The starting design was a helical minibinder of 91 residues, set against a ubiquitin-like protease family domain protein from the leotiomyceta fungi.

Target: MFDVRDAAPVYFDGIETGLTFLVVTREDMQSLKNDWLTDNVISFWEEYLEREFLVQYKSSNIVLLRPSMSFMILQTPNPHSLREALPDFSRTTHVFLPINDCRNVTEAEGGTHWSLLLISIVDGIAFHYDSLPPGNVWEAREVTQKFGALLNRPIRFIHLDDSPTQENGSDCGVFVCLSMRHLLLKRLLTANASEKISMSLGGKKVDARAGRKEIAKIINGFRKEGERRRSASLSPLGKKSRSPPRID

Starting binder: DKEDQLLLLLFLLVKQEKELRQARYYIKEELSKKYSEEELEEKTNKEFYKVFKEYAKKAIEFFNSRGVNIDISEEEIEKVFKFFLNIMKRR

Structure prediction before any mutation:
Amino acid sequence: MFDVRDAAPVYFDGIETGLTFLVVTREDMQSLKNDWLTDNVISFWEEYLEREFLVQYKSSNIVLLRPSMSFMILQTPNPHSLREALPDFSRTTHVFLPINDCRNVTEAEGGTHWSLLLISIVDGIAFHYDSLPPGNVWEAREVTQKFGALLNRPIRFIHLDDSPTQENGSDCGVFVCLSMRHLLLKRLLTANASEKISMSLGGKKVDARAGRKEIAKIINGFRKEGERRRSASLSPLGKKSRSPPRID
Amino acid sequence: DKEDQLLLLLFLLVKQEKELRQARYYIKEELSKKYSEEELEEKTNKEFYKVFKEYAKKAIEFFNSRGVNIDISEEEIEKVFKFFLNIMKRR
């Protein structure tokens, strides 16, 4: 049984790295039932995609930017001031950015809608996927412009009108997570270098209810693994556990 | 200029969001043994601010060592803390 008070999944990535776990709260898990996803659930999904899949593609230069970093790019009037703190994008080919409609840092519990921005740095073009249009077109365009200024080049912004649409008011974060996985795993990482690859999601069906169940199941799997490894570290015969097993 | 400095500090703290969330989790876990659920959020944030302030000082030190002169008071760090808490609650 999942402990609903404040359970957190635990990643142990080895004591040498200092990485211990990603915190997932009761509120985060509640958001997966039938509510707007918290940015932390989206952050978990990005961490999951990186650690379970992207790490296997050592030559890839794809960045999954966390929702809070995307938000700070939107908030910062002069994006060049962020250069020292942002990743070095000089070899980056693509960036995924979750976009939220919250407009300022002073707003408690801000935001009502999530969408997805995919920037192809190599092509100088950004694709925006919004499951409840017009949604976050303004925010996504603004982030695109600020990201282009950071790279010292313009990036063409394209809002994709044919993206899958949500059937209720709360599934947008799920659409972001599932669209991100599809674009990453089925489009970008399987690309044949000699072929043009469509970034359109037109015609794709998104099962948000199944998506919510899947995300929750994955989180619970990591939580149970973390609990098992903590229990094993108390074994009288075993040495102290460093981290849960990972697929690396 | 001052607002830019606050946003820059905030940006660095957001970059460390994962570590800060971990610290907050441990603080809350310990305090839950002692305080009711009604009190827990406020008590947790009070203790978390102490950790946040240490991270903020290191971030300021980082930029100052690189010639980005950031002059942010402790009162202003508390303002950045409130912004950080708002960011953690977005949906």

The structures and every change in binding came from computation, with nothing measured.

The binder's first helix lay along the target, with Leu10, Phe11 and Val14 against target Met72, Lys18 and Arg21 paired with target Glu47 and Asp39, and Tyr25 on target Ala8 and Val23. Its second helix reached target Glu84, and its third covered target Phe71, Val105 and Thr106. At the binder's tail, Arg90 and Arg91 bonded to target Asp39 and Asp35.

## Variant 1

Ile87→Val left predicted affinity about the same. Although one carbon smaller, valine still rested against target Phe71. The starting design remained the best design so far.

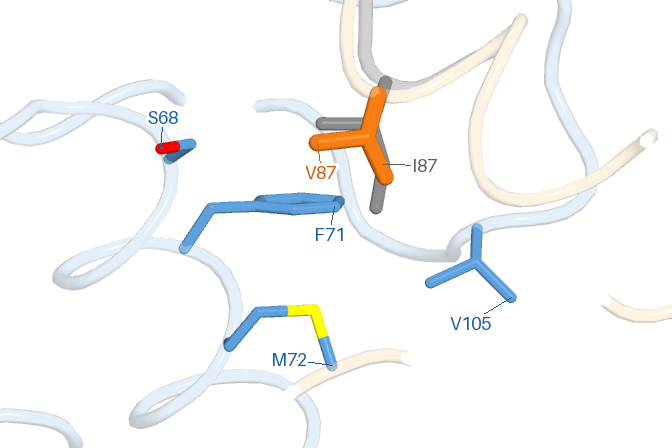
Ile87→Val near target Phe71 and Met72, with the old side chain gray, the new one orange and target residues blue. Dashes in these pictures mark polar contacts in a single prediction; some don't hold up in repeat predictions, and the text doesn't count them.

## Variant 2

Leu8→Phe + Glu17→Tyr + Met88→Val made the binder far less likely to bind, by the model. The pose shifted: Phe8 met target Glu84 instead of Ser81, Tyr17 hydrogen-bonded to target Asp39 instead of Ser68, and Val88 had no lasting contact. Binder Arg21 also left target Asp39 for Asp28. No single replacement could be blamed.

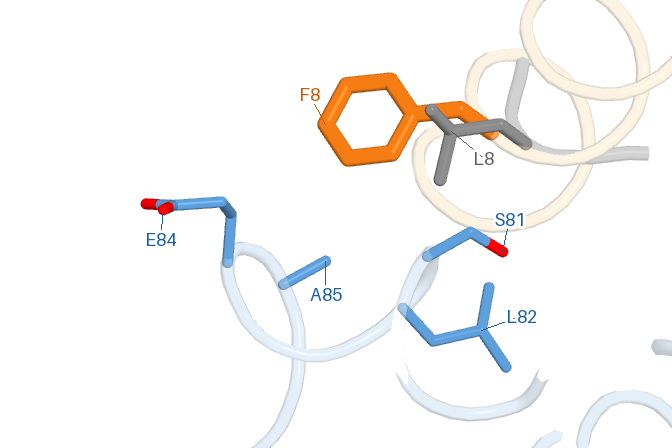
Leu8→Phe beside target Ser81 and Glu84.

## Variant 3

With Tyr26→Trp, predicted affinity was essentially unchanged. Tyrosine had only grazed target Phe21, while the larger ring reached target Phe12 and Pro244. The added contact brought no evident benefit, and it was not kept.

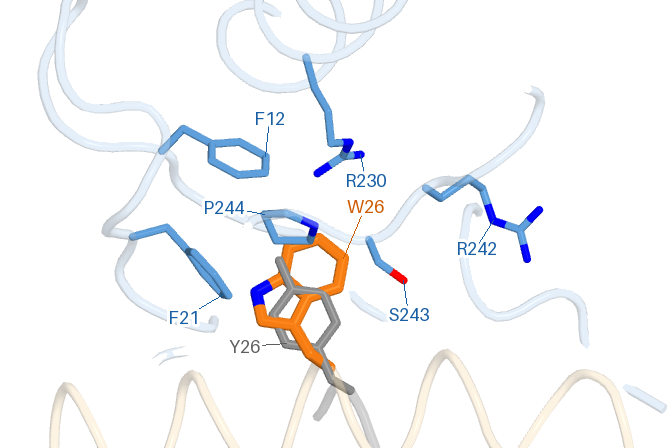
Tyr26→Trp near target Phe12, Phe21 and Pro244.

## Variant 4

Tyr25→Arg gave a far lower predicted affinity, and the binder could no longer be placed with confidence. The tyrosine ring had lain on target Ala8 and Val23, nonpolar strand residues that probably suited a flexible, charged side chain poorly.

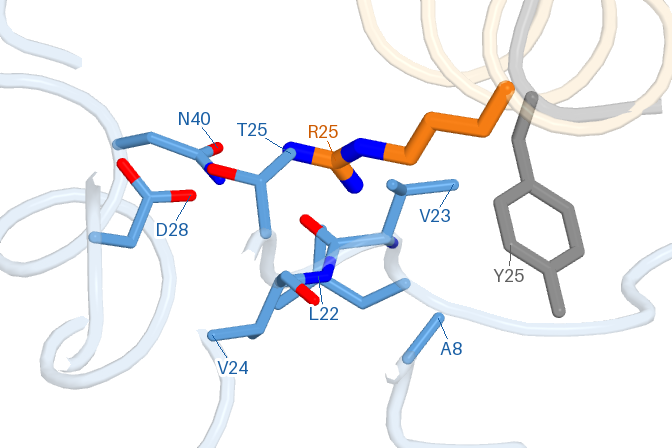
Tyr25→Arg laid onto the earlier pose, near target Ala8 and Val23.

## Variant 5

After Phe11→Leu, the binder was about as likely to bind, by the model. Leucine kept the same hydrophobic partners, target Met69, Met72, Leu82, Ala85 and Leu86, so an aromatic ring seemed unnecessary there. The starting design stayed in place.

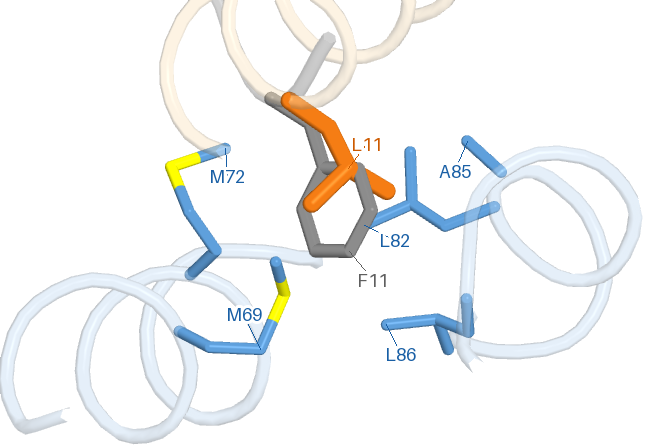
Phe11→Leu among target Met69, Met72, Leu82, Ala85 and Leu86.

## Variant 6

Phe83→Tyr made no real difference to predicted affinity and was set aside. Both rings leaned on target Val105 and Thr106, and the added hydroxyl found no hydrogen-bond partner on the target.

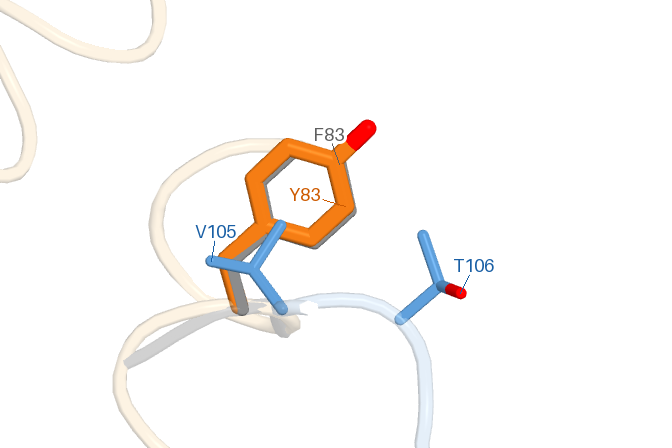
Phe83→Tyr against target Val105 and Thr106.

## Variant 7

Lys89→His also left predicted affinity about level, and was not retained. Lysine had lain against target Glu109, whereas histidine only brushed Glu109 and Glu27, suggesting that the contact contributed little.

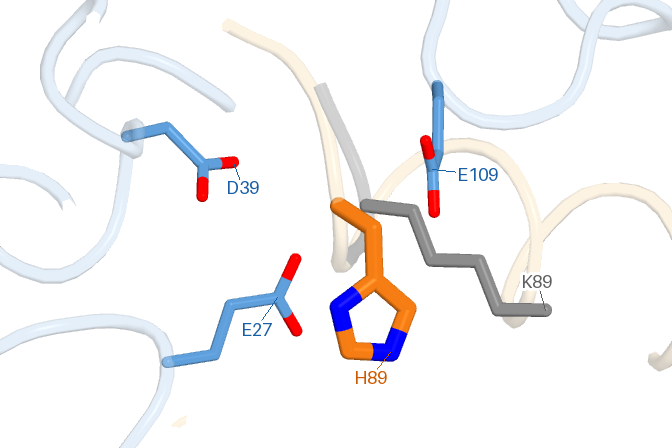
Lys89→His near target Glu27 and Glu109.

## Variant 8

With Phe11→Arg, the model found the binder far less likely to bind. No reliable pose emerged. The hydrophobic patch around target Met69, Met72 and Leu82 had accepted leucine, but burying a charge there was presumably too costly.

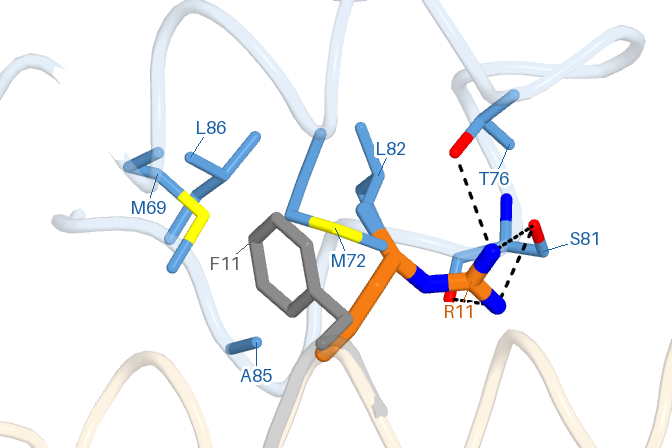
Phe11→Arg with target Met69, Met72 and Leu82.

## Variant 9

Phe11→Leu + Gln16→Asn + Arg90→Met raised predicted affinity, making this the best design so far. Leu11 held most of its hydrophobic patch, and position 16 had no steady target contact before or after.

Met90 gave up arginine's salt bridge to target Asp39 and its hydrogen bond to the Pro67 backbone, but kept the backbone-to-backbone bond with Asp39. It lay among target Pro67, Phe71, Asn100, Cys102 and Trp114, largely nonpolar surroundings that may favor a flexible, uncharged chain. Since Phe11→Leu alone had been neutral, Met90 was a plausible source of the gain, though it was never tested alone. All three replacements were carried forward.

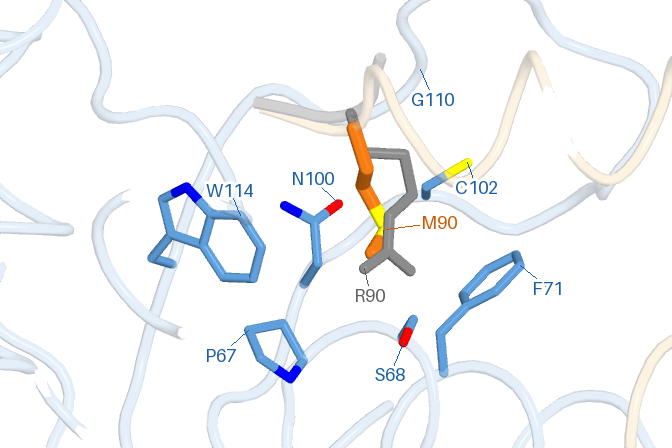
Arg90→Met among target Pro67, Phe71, Asn100, Cys102 and Trp114.

## Variant 10

Predicted affinity was lower with Lys18→Glu. Lysine had formed a salt bridge with target Glu47, despite the positive target Arg51 nearby. Glutamate touched target Leu22 but put a negative charge beside Glu47, probably turning attraction into repulsion. Binder Arg91 also lost its backbone bond to target Gly110.

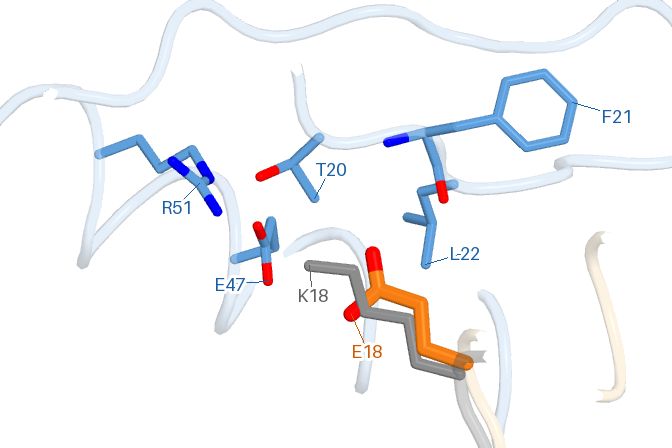
Lys18→Glu between target Leu22, Glu47 and Arg51.

## Variant 11

Glu17→Tyr + Lys18→Leu + Arg91→Gln lowered predicted affinity sharply. In a shifted pose, Tyr17 hydrogen-bonded to target Asp39, while Leu18 touched target Phe21 without the bridge to Glu47. Gln91 held on to target Trp36 and Asn100 but lost Asp35 and Gly110. Removing two positive charges from acidic partners may have hurt, though Tyr17 had also featured in the earlier shifted pose.

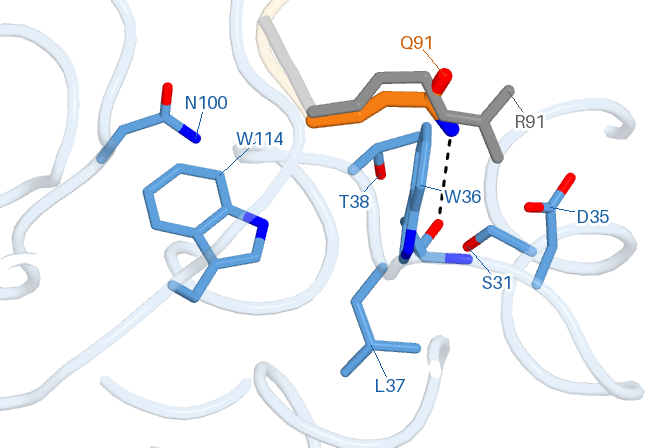
Arg91→Gln near target Asp35, Trp36 and Asn100.

## Variant 12

Phe63→Tyr made the binder more likely to bind, by the model, and was carried forward in the new best design so far. On the second helix, phenylalanine had scarcely reached target Glu84, whereas tyrosine settled against it. A polar ring edge may suit that acidic neighbor, although no hydrogen bond between them was seen.

Elsewhere, binder Lys15 moved its hydrogen bond from the backbone of target Ala85 to that of Glu84. Binder Gln22 gained one to the backbone of target Leu19, and Arg91 gained a salt bridge to target Glu27.

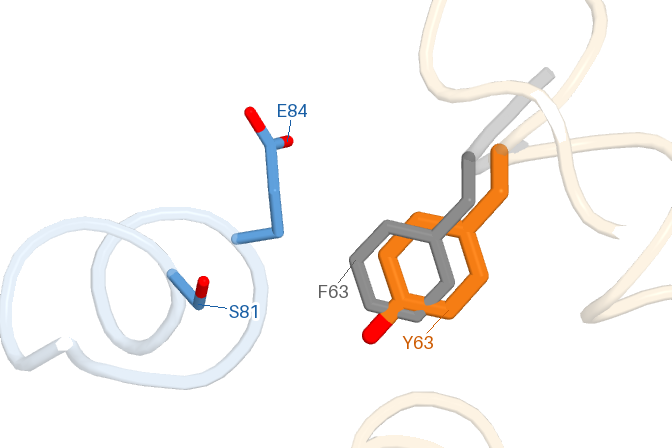
Phe63→Tyr beside target Ser81 and Glu84.

## Variant 13

For Leu8→Asn + Phe83→Trp + Ile87→Val, predicted affinity held roughly steady. Asn8 loosened the contact with target Ser81, Trp83 still covered target Val105 and Thr106, and Val87 kept target Ser68 and Phe71. These positions appeared tolerant, but none of the replacements was adopted.

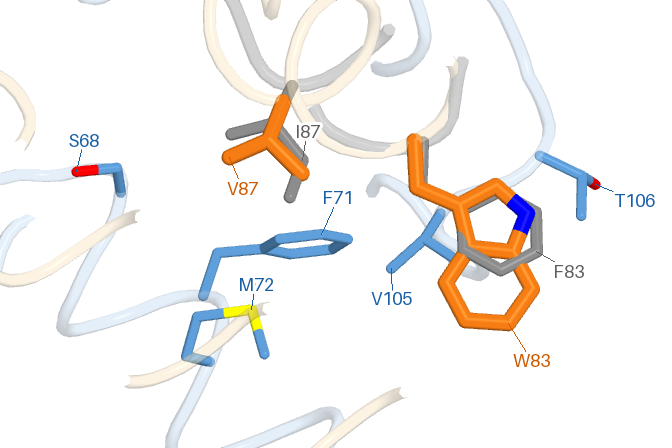
Ile87→Val and Phe83→Trp near target Ser68, Phe71, Val105 and Thr106.

## Variant 14

Leu12→Glu + Lys28→Phe + Tyr63→Phe left the binder less likely to bind, by the model. Glu12 nearly lost leucine's contact with target Ala85, and Phe28 newly reached target Val4. Phe63 still touched target Glu84, but the backbone bonds gained with Tyr63 disappeared. This fitted a preference for tyrosine, although the other replacements could have contributed.

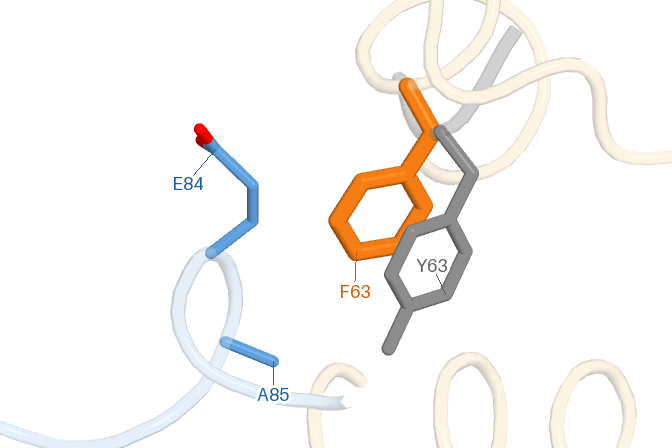
Tyr63→Phe next to target Glu84 and Ala85.

## Variant 15

Leu8→Val + Tyr26→Phe + Met90→Phe brought predicted affinity down. Val8 only skimmed target Ser81, and Phe26 kept target Phe21 but lost Pro244 and Pro245. Phe90 retained target Asp39, Phe71 and Trp114 while losing Asn100 and Cys102, perhaps because a rigid ring fitted less well than methionine. Contacts thinned at all three sites, so the cause stayed uncertain.

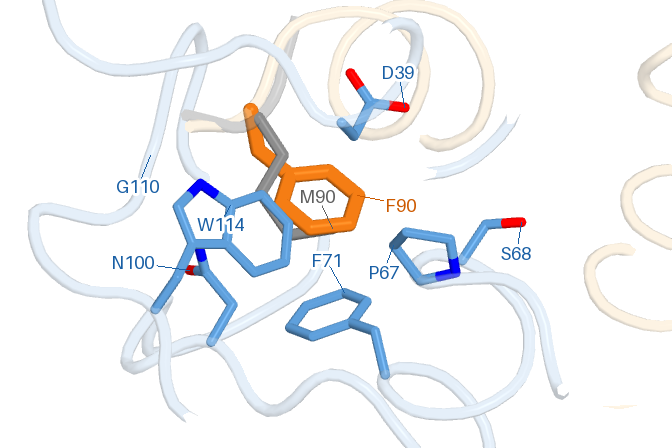
Met90→Phe among target Asp39, Phe71, Asn100 and Trp114.

## Variant 16

Predicted affinity was far lower for Leu11→Asp + Tyr25→Phe + Met90→Glu. The binder took a different pose, in which neither Asp11 nor Glu90 held the target. Phe25 lost tyrosine's hydrogen bond to the target Ala7 backbone and only grazed target Phe21. Placing acids at two largely hydrophobic sites was a likely cause, but the effects could not be separated.

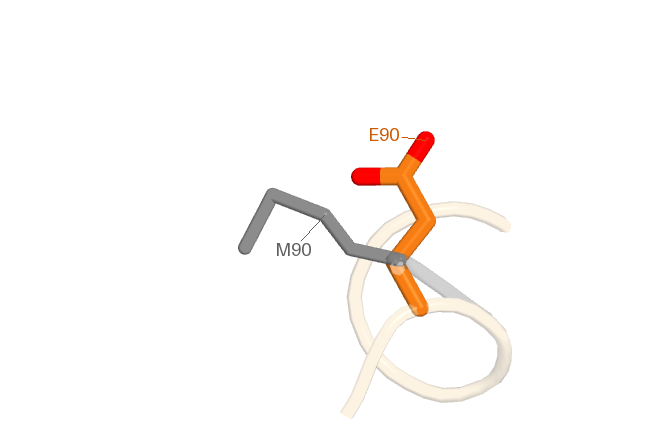
Met90→Glu with the old binder laid onto the new pose, and no target residue close enough to draw.

## Variant 17

By the model, Leu9→Gln made the binder far less likely to bind. Leu9 had made no steady target contact, and Gln9 merely brushed target Met72. Yet the pose shifted, with binder Leu10 losing target Val105 and binder Leu11 losing target Met69. Position 9's own contacts did not explain this; leucine may have supported the binder's fold.

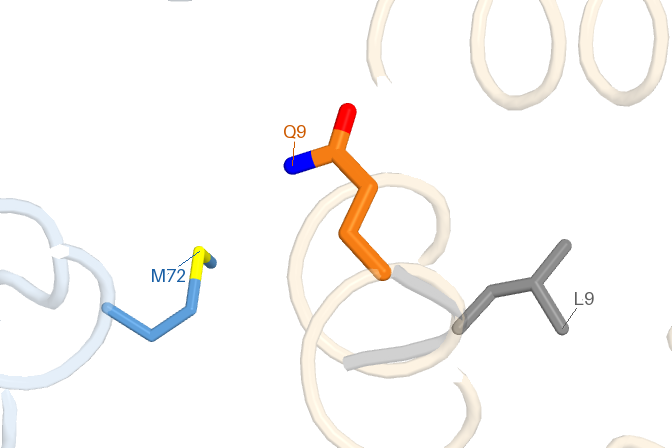
Leu9→Gln near target Met72, with the old binder laid onto the new pose.

## Variant 18

Lys15→Trp + Tyr25→Arg + Arg91→Ile gave a much lower predicted affinity. No dependable pose remained. Tryptophan and isoleucine could not be expected to reproduce Lys15's bond to the target Glu84 backbone or Arg91's bridges to target Glu27 and Asp35. However, Tyr25→Arg alone had already undone the pose once, so their share was unknown.

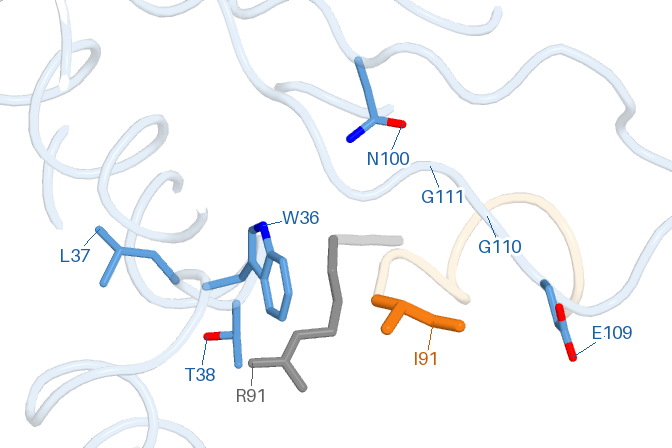
Arg91→Ile with target Trp36, Thr38, Asn100 and Gly110.

## What this target wants

The best design overall was variant 12, carrying Phe11→Leu + Gln16→Asn + Arg90→Met + Phe63→Tyr. It had a confidently modelled interface and a higher predicted affinity than the start.

Final binder: DKEDQLLLLLLLLVKNEKELRQARYYIKEELSKKYSEEELEEKTNKEFYKVFKEYAKKAIEFYNSRGVNIDISEEEIEKVFKFFLNIMKMR

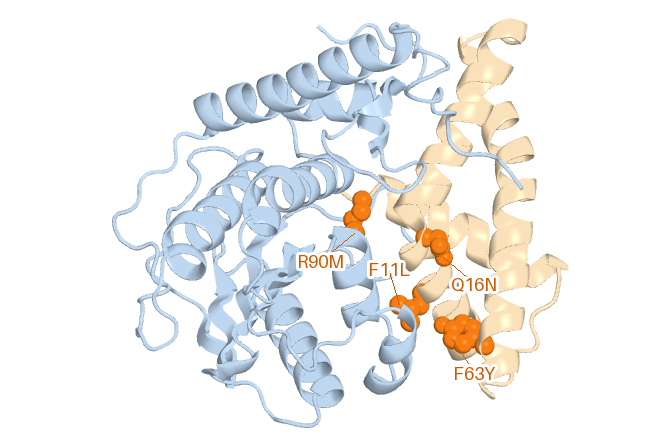
The final complex, with the target pale blue, the binder pale orange and the side chains that differ from the start as orange spheres.

Along the binder's first helix, the predictions favored leucine or phenylalanine at 11 for the patch around target Met69 and Met72, lysine at 18 facing target Glu47, and tyrosine at 25 over target Val23. On the second helix, they preferred tyrosine at 63 beside target Glu84.

At the tail, with less certainty because these positions changed only in combinations, they favored methionine at 90 against target Phe71 and Trp114, and arginine at 91 near target Glu27 and Asp35. Binder positions 83 and 87 accepted similar aromatic and branched side chains, respectively.

The predictions argued against charge at binder position 11, arginine at 25, a negative charge at 18 and, more tentatively, tyrosine at 17 or an acid at 90. They also favored keeping Leu9, even though it had no steady contact with the target.